The starting design is a nanobody modelled against a bacterial DUF1330 domain-containing protein.

Starting design: EVQLVESGGGLVQAGGSLRLFCAASGFTFSSYKMAWLRQAPGKRREWVALIYTRSLGSYADSVKDRFTISRDNAKNTVSLQMNSLKPEDTAIYFCAREYYGLPDLWGQGTQVTVSS

Target: MSAYLIVEFTVKDPETYRERYAPIAGQTAKQHAGEVIAGNREFLHGDGSLTSGALVRFTDRETALRWYNSPEFQQLIDVRGVAMDARFSLLDGLPMRADDVRQPV

Folding the sequences together gives this model.
Amino acid sequence: MSAYLIVEFTVKDPETYRERYAPIAGQTAKQHAGEVIAGNREFLHGDGSLTSGALVRFTDRETALRWYNSPEFQQLIDVRGVAMDARFSLLDGLPMRADDVRQPV
Amino acid sequence: EVQLVESGGGLVQAGGSLRLFCAASGFTFSSYKMAWLRQAPGKRREWVALIYTRSLGSYADSVKDRFTISRDNAKNTVSLQMNSLKPEDTAIYFCAREYYGLPDLWGQGTQVTVSS
């Protein structure tokens, strides 16, 4: 089952984000088969303190966690803190129900 | 030509109020989140407030409950109402268009000076 990383963030320092964080962070996710599948979040209601968001799909939860805990991503932690405020969370994809599989008879 | 033009800056005493305006032209304004940032002398630009396309606003902790961002999509304007102003609010204030979490278009800025 796919896993989905929700990244919520506000860019405090756009130069550091654009030049030192985003390209490298994006490359580390790609190296672990992560795919950005949505972005440019519009916030409709609730606590909007984090002003943007992106959705990243991974093959499964284990792959997403291997990426998050990887040395190449973790080495970015100080640059990330300068560049932005962020919240990372992970969702499991919904399971396919066995009775939804159509079989020829 | 794509432009953002800020106005409404000036000198105000601490505790006072000021309203900034930003006029946008050359793009589909209603499709973009808009933001205010500020830059104090010797400091980096910092995020102040952002307004979503549907007029919900978000604020930096330092200005929350004192500043209000609003937009008029029919007039292509963004405004920032600044109340209970403090000397630390002294800065050049910039209107920005936001795209995927980053400002991608800036105005020239308008100076706000808060005296004690």

Every structure and binding outcome here is a computer prediction rather than a measurement. Numbering runs sequentially along each chain, not by an antibody scheme, and residues belong to the nanobody unless assigned to the target.

In CDR1, Lys33 hydrogen-bonds to the backbone of target Arg41 and Thr51. CDR2 lies against target Glu42, Phe43 and Thr51, while CDR3 covers target Gly39 and Asn40 and the helix bearing target Pro14 and Tyr17. From the framework, Arg44 forms a salt bridge with target Asp13, and Trp47 rests on target Thr10 and Thr51.

What happens to binding when the nanobody carries the CDR2 swap Tyr52Gly?

Result: Binding is predicted to improve greatly, and this becomes the running best. The ring lies against target Glu42 and Phe43, whereas glycine only grazes that glutamate. Lys33 now settles against target Glu42, suggesting that removing bulk lets a neighbour fit better.

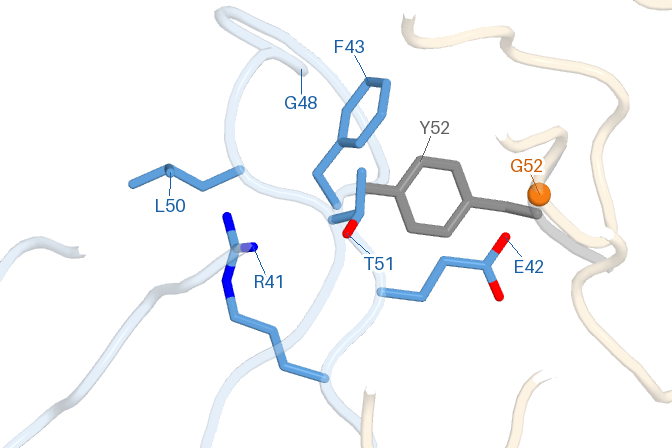
Tyr52Gly beside target Glu42 and Phe43, with the old side chain gray, the new orange and target residues blue. Here and below, any dashes link polar atoms that lie close in one sampled model; only those that persist from model to model count as bonds in the text.

Is Pro103Val, in CDR3, expected to bind less well than the running best?

Result: Yes, weaker binding is predicted. Proline sits against target Pro14, but valine finds no lasting contact, and Leu102 loses target Val11 and Pro14. Proline stays.

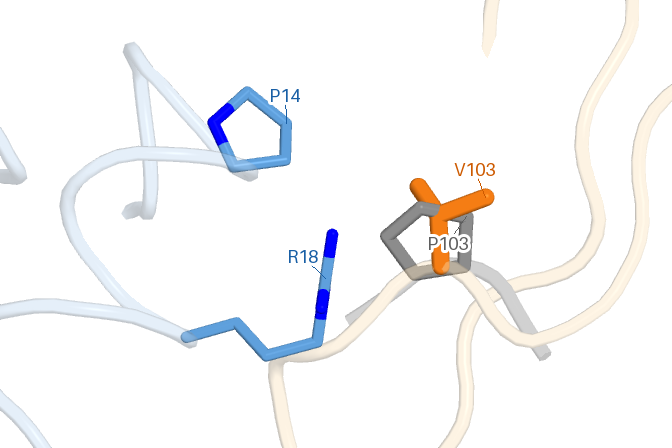
Pro103Val near target Pro14 and Arg18.

What is the verdict on Gly52Arg?

Result: It is predicted to be severely detrimental, so glycine stays. The variant cannot be placed reliably on the target, so its contacts are unknown. Crowding may outweigh any attraction to target Glu42.

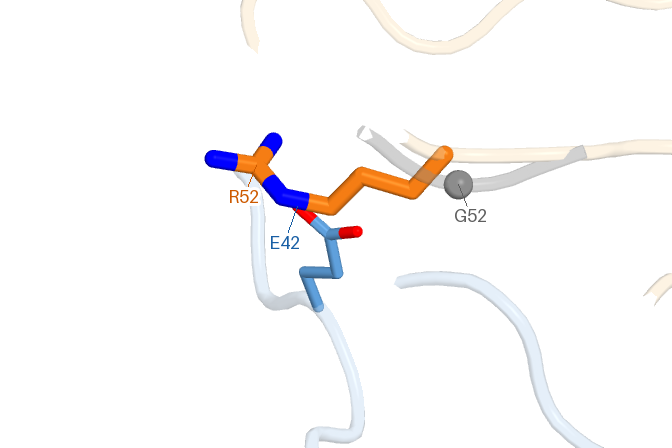
Gly52Arg laid onto the earlier design's pose, beside target Glu42.

Is Thr53Gly, in CDR2, predicted to be a poorer binder than the running best?

Result: Yes, a far poorer one, by prediction. Threonine presses against target Glu42 and hydrogen-bonds to it through both backbone and side chain. Glycine keeps almost none of this, so the hydroxyl plausibly helps anchor that carboxylate.

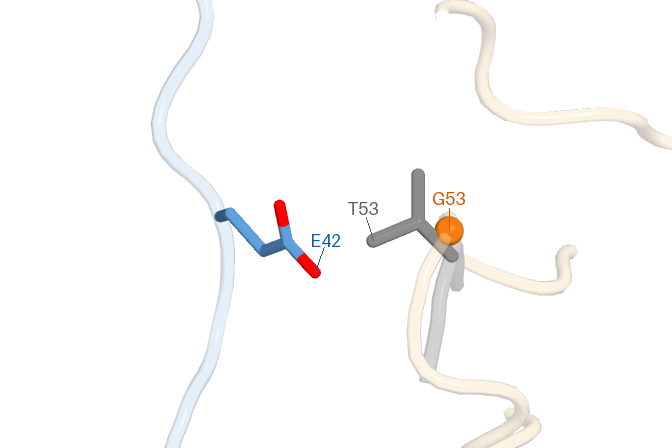
Thr53Gly beside target Glu42.

How would you summarise the binding consequence of Gly101Tyr, in CDR3?

Result: Predicted binding is sharply reduced. Tyrosine reaches target Phe9 and Tyr17 but gives up glycine's backbone hydrogen bond to target Ser52. Lys33 and Thr53 also lose contacts, suggesting a wider disturbance.

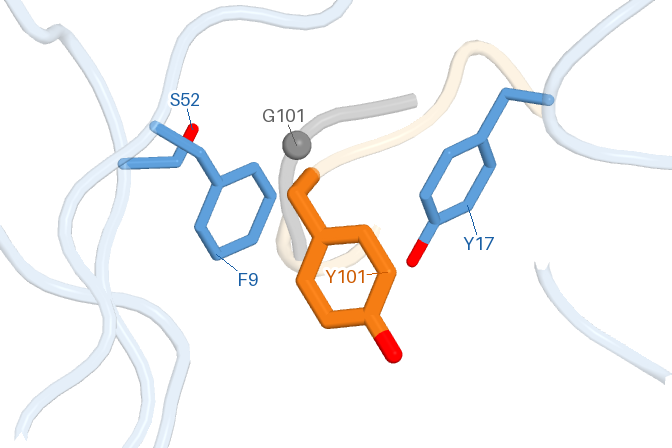
Gly101Tyr among target Phe9, Tyr17 and Ser52.

Is complex formation favoured or disfavoured by Tyr100Asn, in CDR3?

Result: Neither; it is computed to be about the same. Asparagine loses the ring's contact with target Gly39, but keeps the packing and backbone hydrogen bond with target Asn40 and adds a bond to that residue's backbone. The trade appears even, and tyrosine stays.

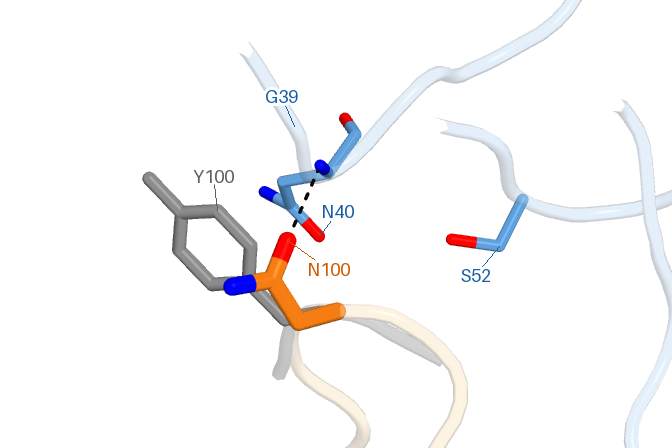
Tyr100Asn beside target Gly39 and Asn40.

What happens to binding with Gly101Ile?

Result: It is predicted to deteriorate greatly. Like tyrosine, isoleucine meets target Phe9 and Tyr17 and forfeits the bond to target Ser52. Tyr100 also loses its backbone bond to target Asn40. Greasy contact seems a poor substitute for these polar links.

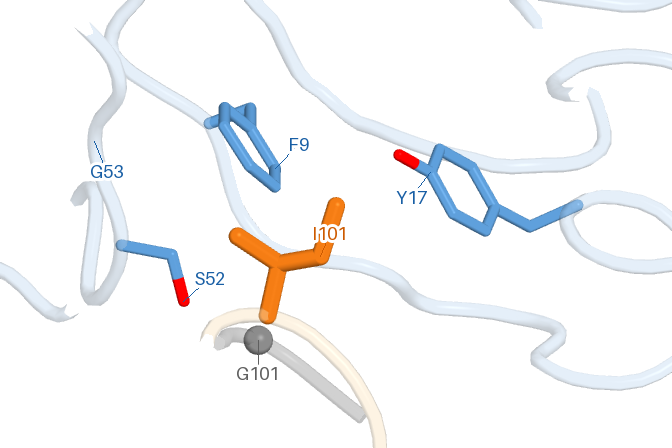
Gly101Ile among target Phe9, Tyr17 and Ser52.

Is weaker binding expected from Arg54Glu, in CDR2?

Result: Yes, weaker binding is predicted. Arginine only brushes target Glu42 and Leu44. The new residue bonds to target Glu42 through its backbone, but Gly101 loses its bond to target Ser52. Bringing two negative charges together may also cost something.

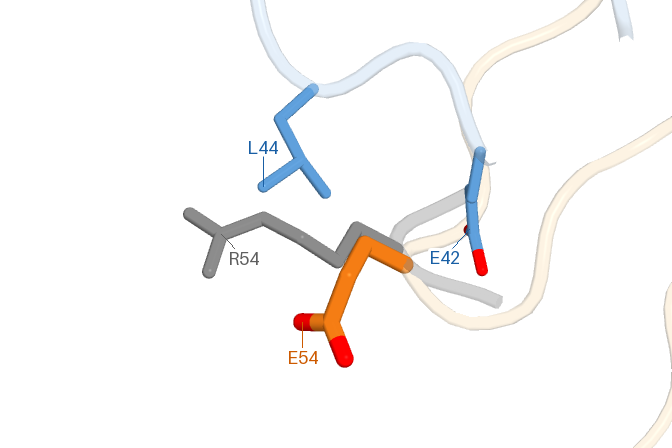
Arg54Glu near target Glu42 and Leu44.

What is the verdict on Pro103Tyr?

Result: It is predicted to be beneficial, and joins Tyr52Gly in the running best. Tyrosine keeps proline's contact with target Pro14, reaches target Val11 and hydrogen-bonds to that valine's backbone. Leu102 loses both residues, as with Pro103Val, but the long, hydroxyl-tipped ring apparently more than compensates.

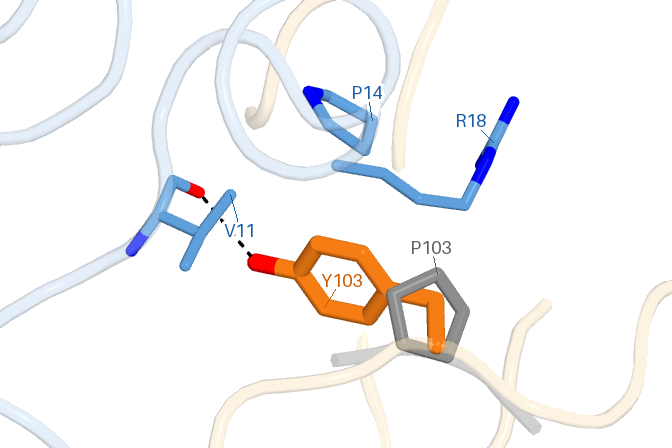
Pro103Tyr beside target Val11 and Pro14.

Is Tyr99Ala, in CDR3, predicted to be a poorer binder than this running best?

Result: No, it is modelled as equivalent and is not adopted. Both side chains merely skim target Asn40, so the ring seems to contribute little.

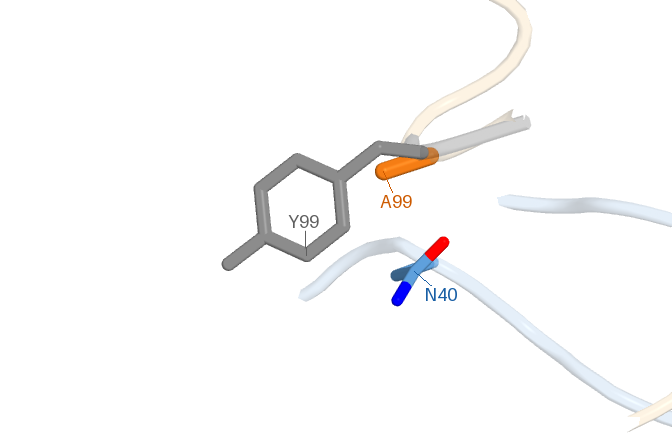
Tyr99Ala near target Asn40.

What is the binding consequence of Glu98Gly, in CDR3?

Result: Predicted binding is essentially unaltered. Glutamate makes only glancing contact with target Asn40 and Ser52, and glycine makes no stable contact, so there is apparently little to lose. Glutamate stays.

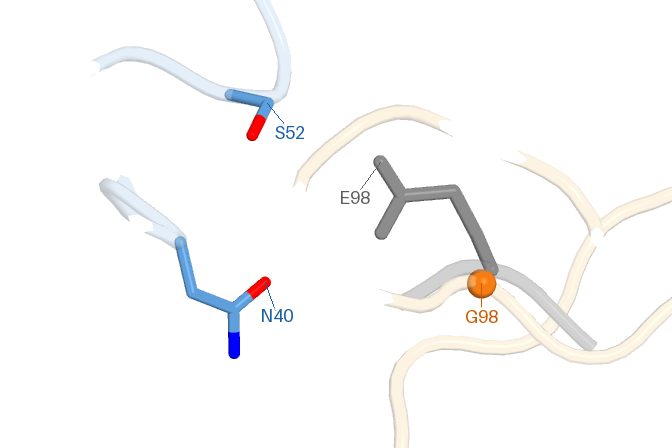
Glu98Gly near target Asn40 and Ser52.

Is complex formation favoured or disfavoured by Tyr100Phe?

Result: Neither, by prediction. Phenylalanine preserves the packing against target Gly39 and Asn40 and the backbone bond to the latter. The hydroxyl looks dispensable, though tyrosine is retained.

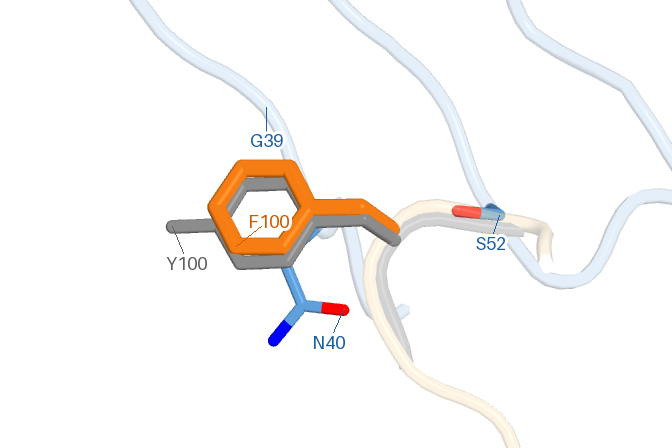
Tyr100Phe beside target Gly39 and Asn40.

What happens to binding when the nanobody carries Glu98Asp?

Result: It is expected to stay level, and the swap is set aside. The shorter acid still grazes target Asn40. Trp47 gains contact with target Thr51 while Tyr100 loses its backbone bond to target Asn40, changes that may cancel.

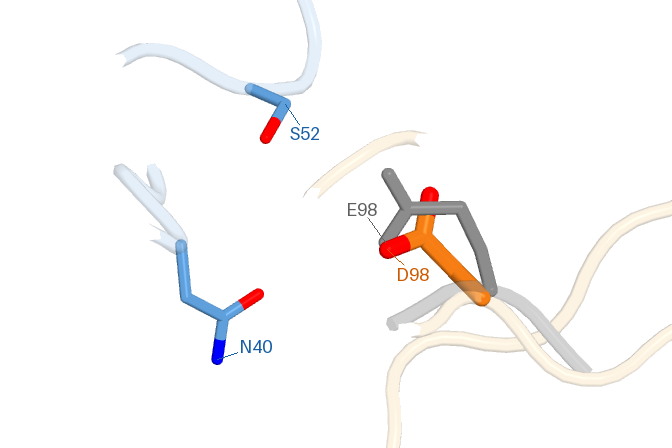
Glu98Asp near target Asn40 and Ser52.

With Tyr103 now present, is Tyr100Asn expected to bind less well than the running best?

Result: No, comparable binding is predicted. As in the earlier step, contact with target Gly39 is exchanged for another hydrogen bond to target Asn40, against which Tyr99 also settles. The running best is unchanged.

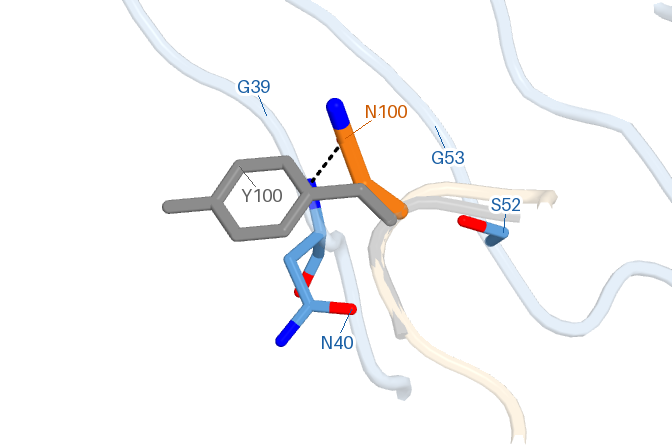
Tyr100Asn among target Gly39, Asn40 and Ser52.

What is the verdict on Gly101Leu?

Result: It is computed to be strongly detrimental. Leucine touches target Phe9, but the bond to target Ser52 goes, as do those from Tyr100 to target Asn40 and Tyr103 to target Val11. Gains at Trp47 and Glu98 evidently fall short of repaying this.

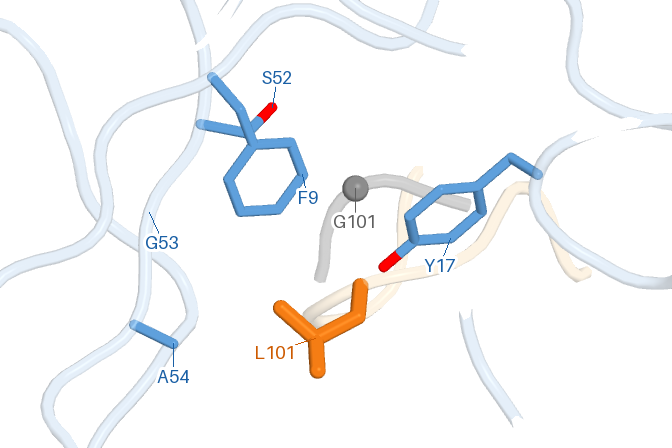
Gly101Leu among target Phe9, Tyr17 and Ser52.

Is Tyr99Asp modelled as a poorer binder than the running best?

Result: No, it is expected to be equivalent, and tyrosine stays. Aspartate, like tyrosine and alanine, hardly reaches target Asn40, which fits a position tolerant of changes in size and charge.

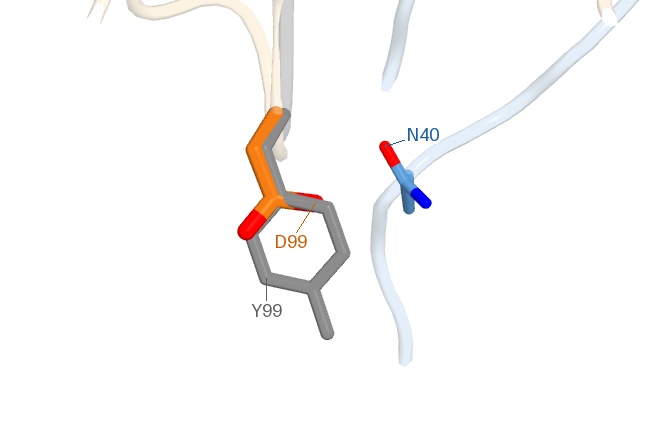
Tyr99Asp near target Asn40.

How would you summarise the binding consequence of Lys33His?

Result: Modelled binding is greatly reduced. Histidine hydrogen-bonds to target Glu42 but loses lysine's bonds to the backbone of target Arg41 and Thr51. The shorter, rigid side chain probably cannot bridge them, and new contacts elsewhere do not rescue it.

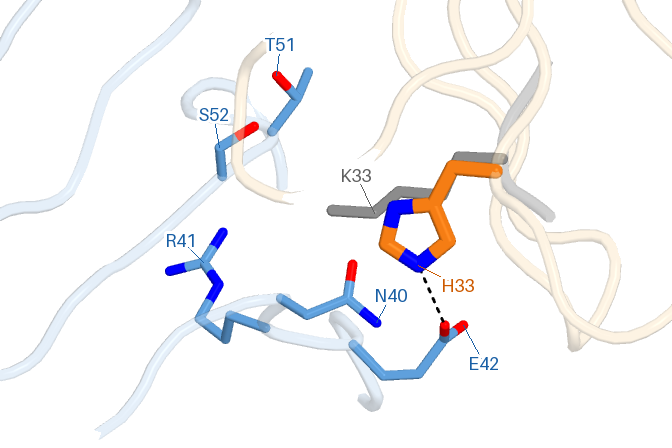
Lys33His among target Arg41, Glu42 and Thr51.

Is complex formation favoured or disfavoured by Gly101Glu?

Result: Neither; the prediction is about level, and glycine stays. Glutamate also loses the backbone bond to target Ser52, but it lies against target Phe9 and Gly53 and hydrogen-bonds to the backbone of target Asn40. Size alone therefore cannot explain the other swaps here. A polar bond may compensate, even with Arg44 and Tyr103 losing contacts.

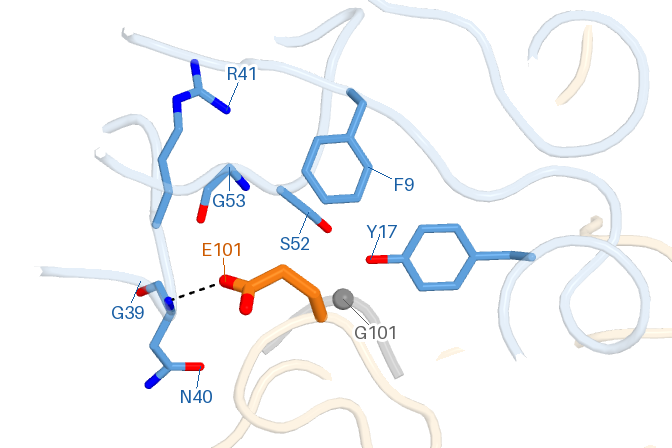
Gly101Glu among target Phe9, Asn40 and Gly53.

What happens to binding with Ser58Gly, in CDR2?

Result: It is predicted to deteriorate, so serine stays. Its hydroxyl bonds to the backbone of target Gly48, which glycine scarcely contacts. That loss is the likely cause, though Lys33 also slips off target Glu42.

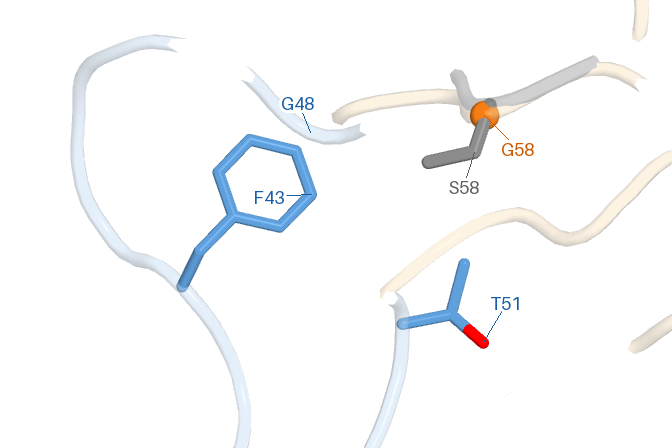
Ser58Gly near target Phe43, Gly48 and Thr51.

The best design overall carries Tyr52Gly and Pro103Tyr. Its interface is modelled with confidence, and it is predicted to bind far better than the start.

Final design: EVQLVESGGGLVQAGGSLRLFCAASGFTFSSYKMAWLRQAPGKRREWVALIGTRSLGSYADSVKDRFTISRDNAKNTVSLQMNSLKPEDTAIYFCAREYYGLYDLWGQGTQVTVSS

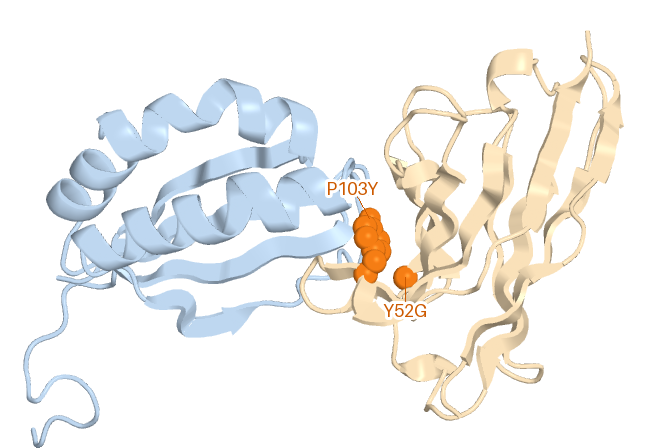
The final complex, with the target pale blue, the nanobody pale orange and the changes Tyr52Gly and Pro103Tyr as orange spheres.

So what does this target want? The predictions favour a set of well-placed hydrogen bonds: Lys33 bridging the backbone of target Arg41 and Thr51, the Thr53 hydroxyl on target Glu42, and the Ser58 hydroxyl on target Gly48. They favour glycine over tyrosine or arginine at 52, and at 103 a tyrosine that spans target Val11 and Pro14. Leu37, Arg44, Trp47, Leu50, Leu56 and Leu102 also line the interface, though no step tests them.

Positions 98 and 99 accept every swap tried, and position 100 holds target Asn40 with either an aromatic ring or asparagine. At 101 the predictions favour glycine or glutamate over tyrosine, isoleucine or leucine. They also argue against histidine at 33, glutamate at 54, valine at 103, and removing the side chain at 53 or 58.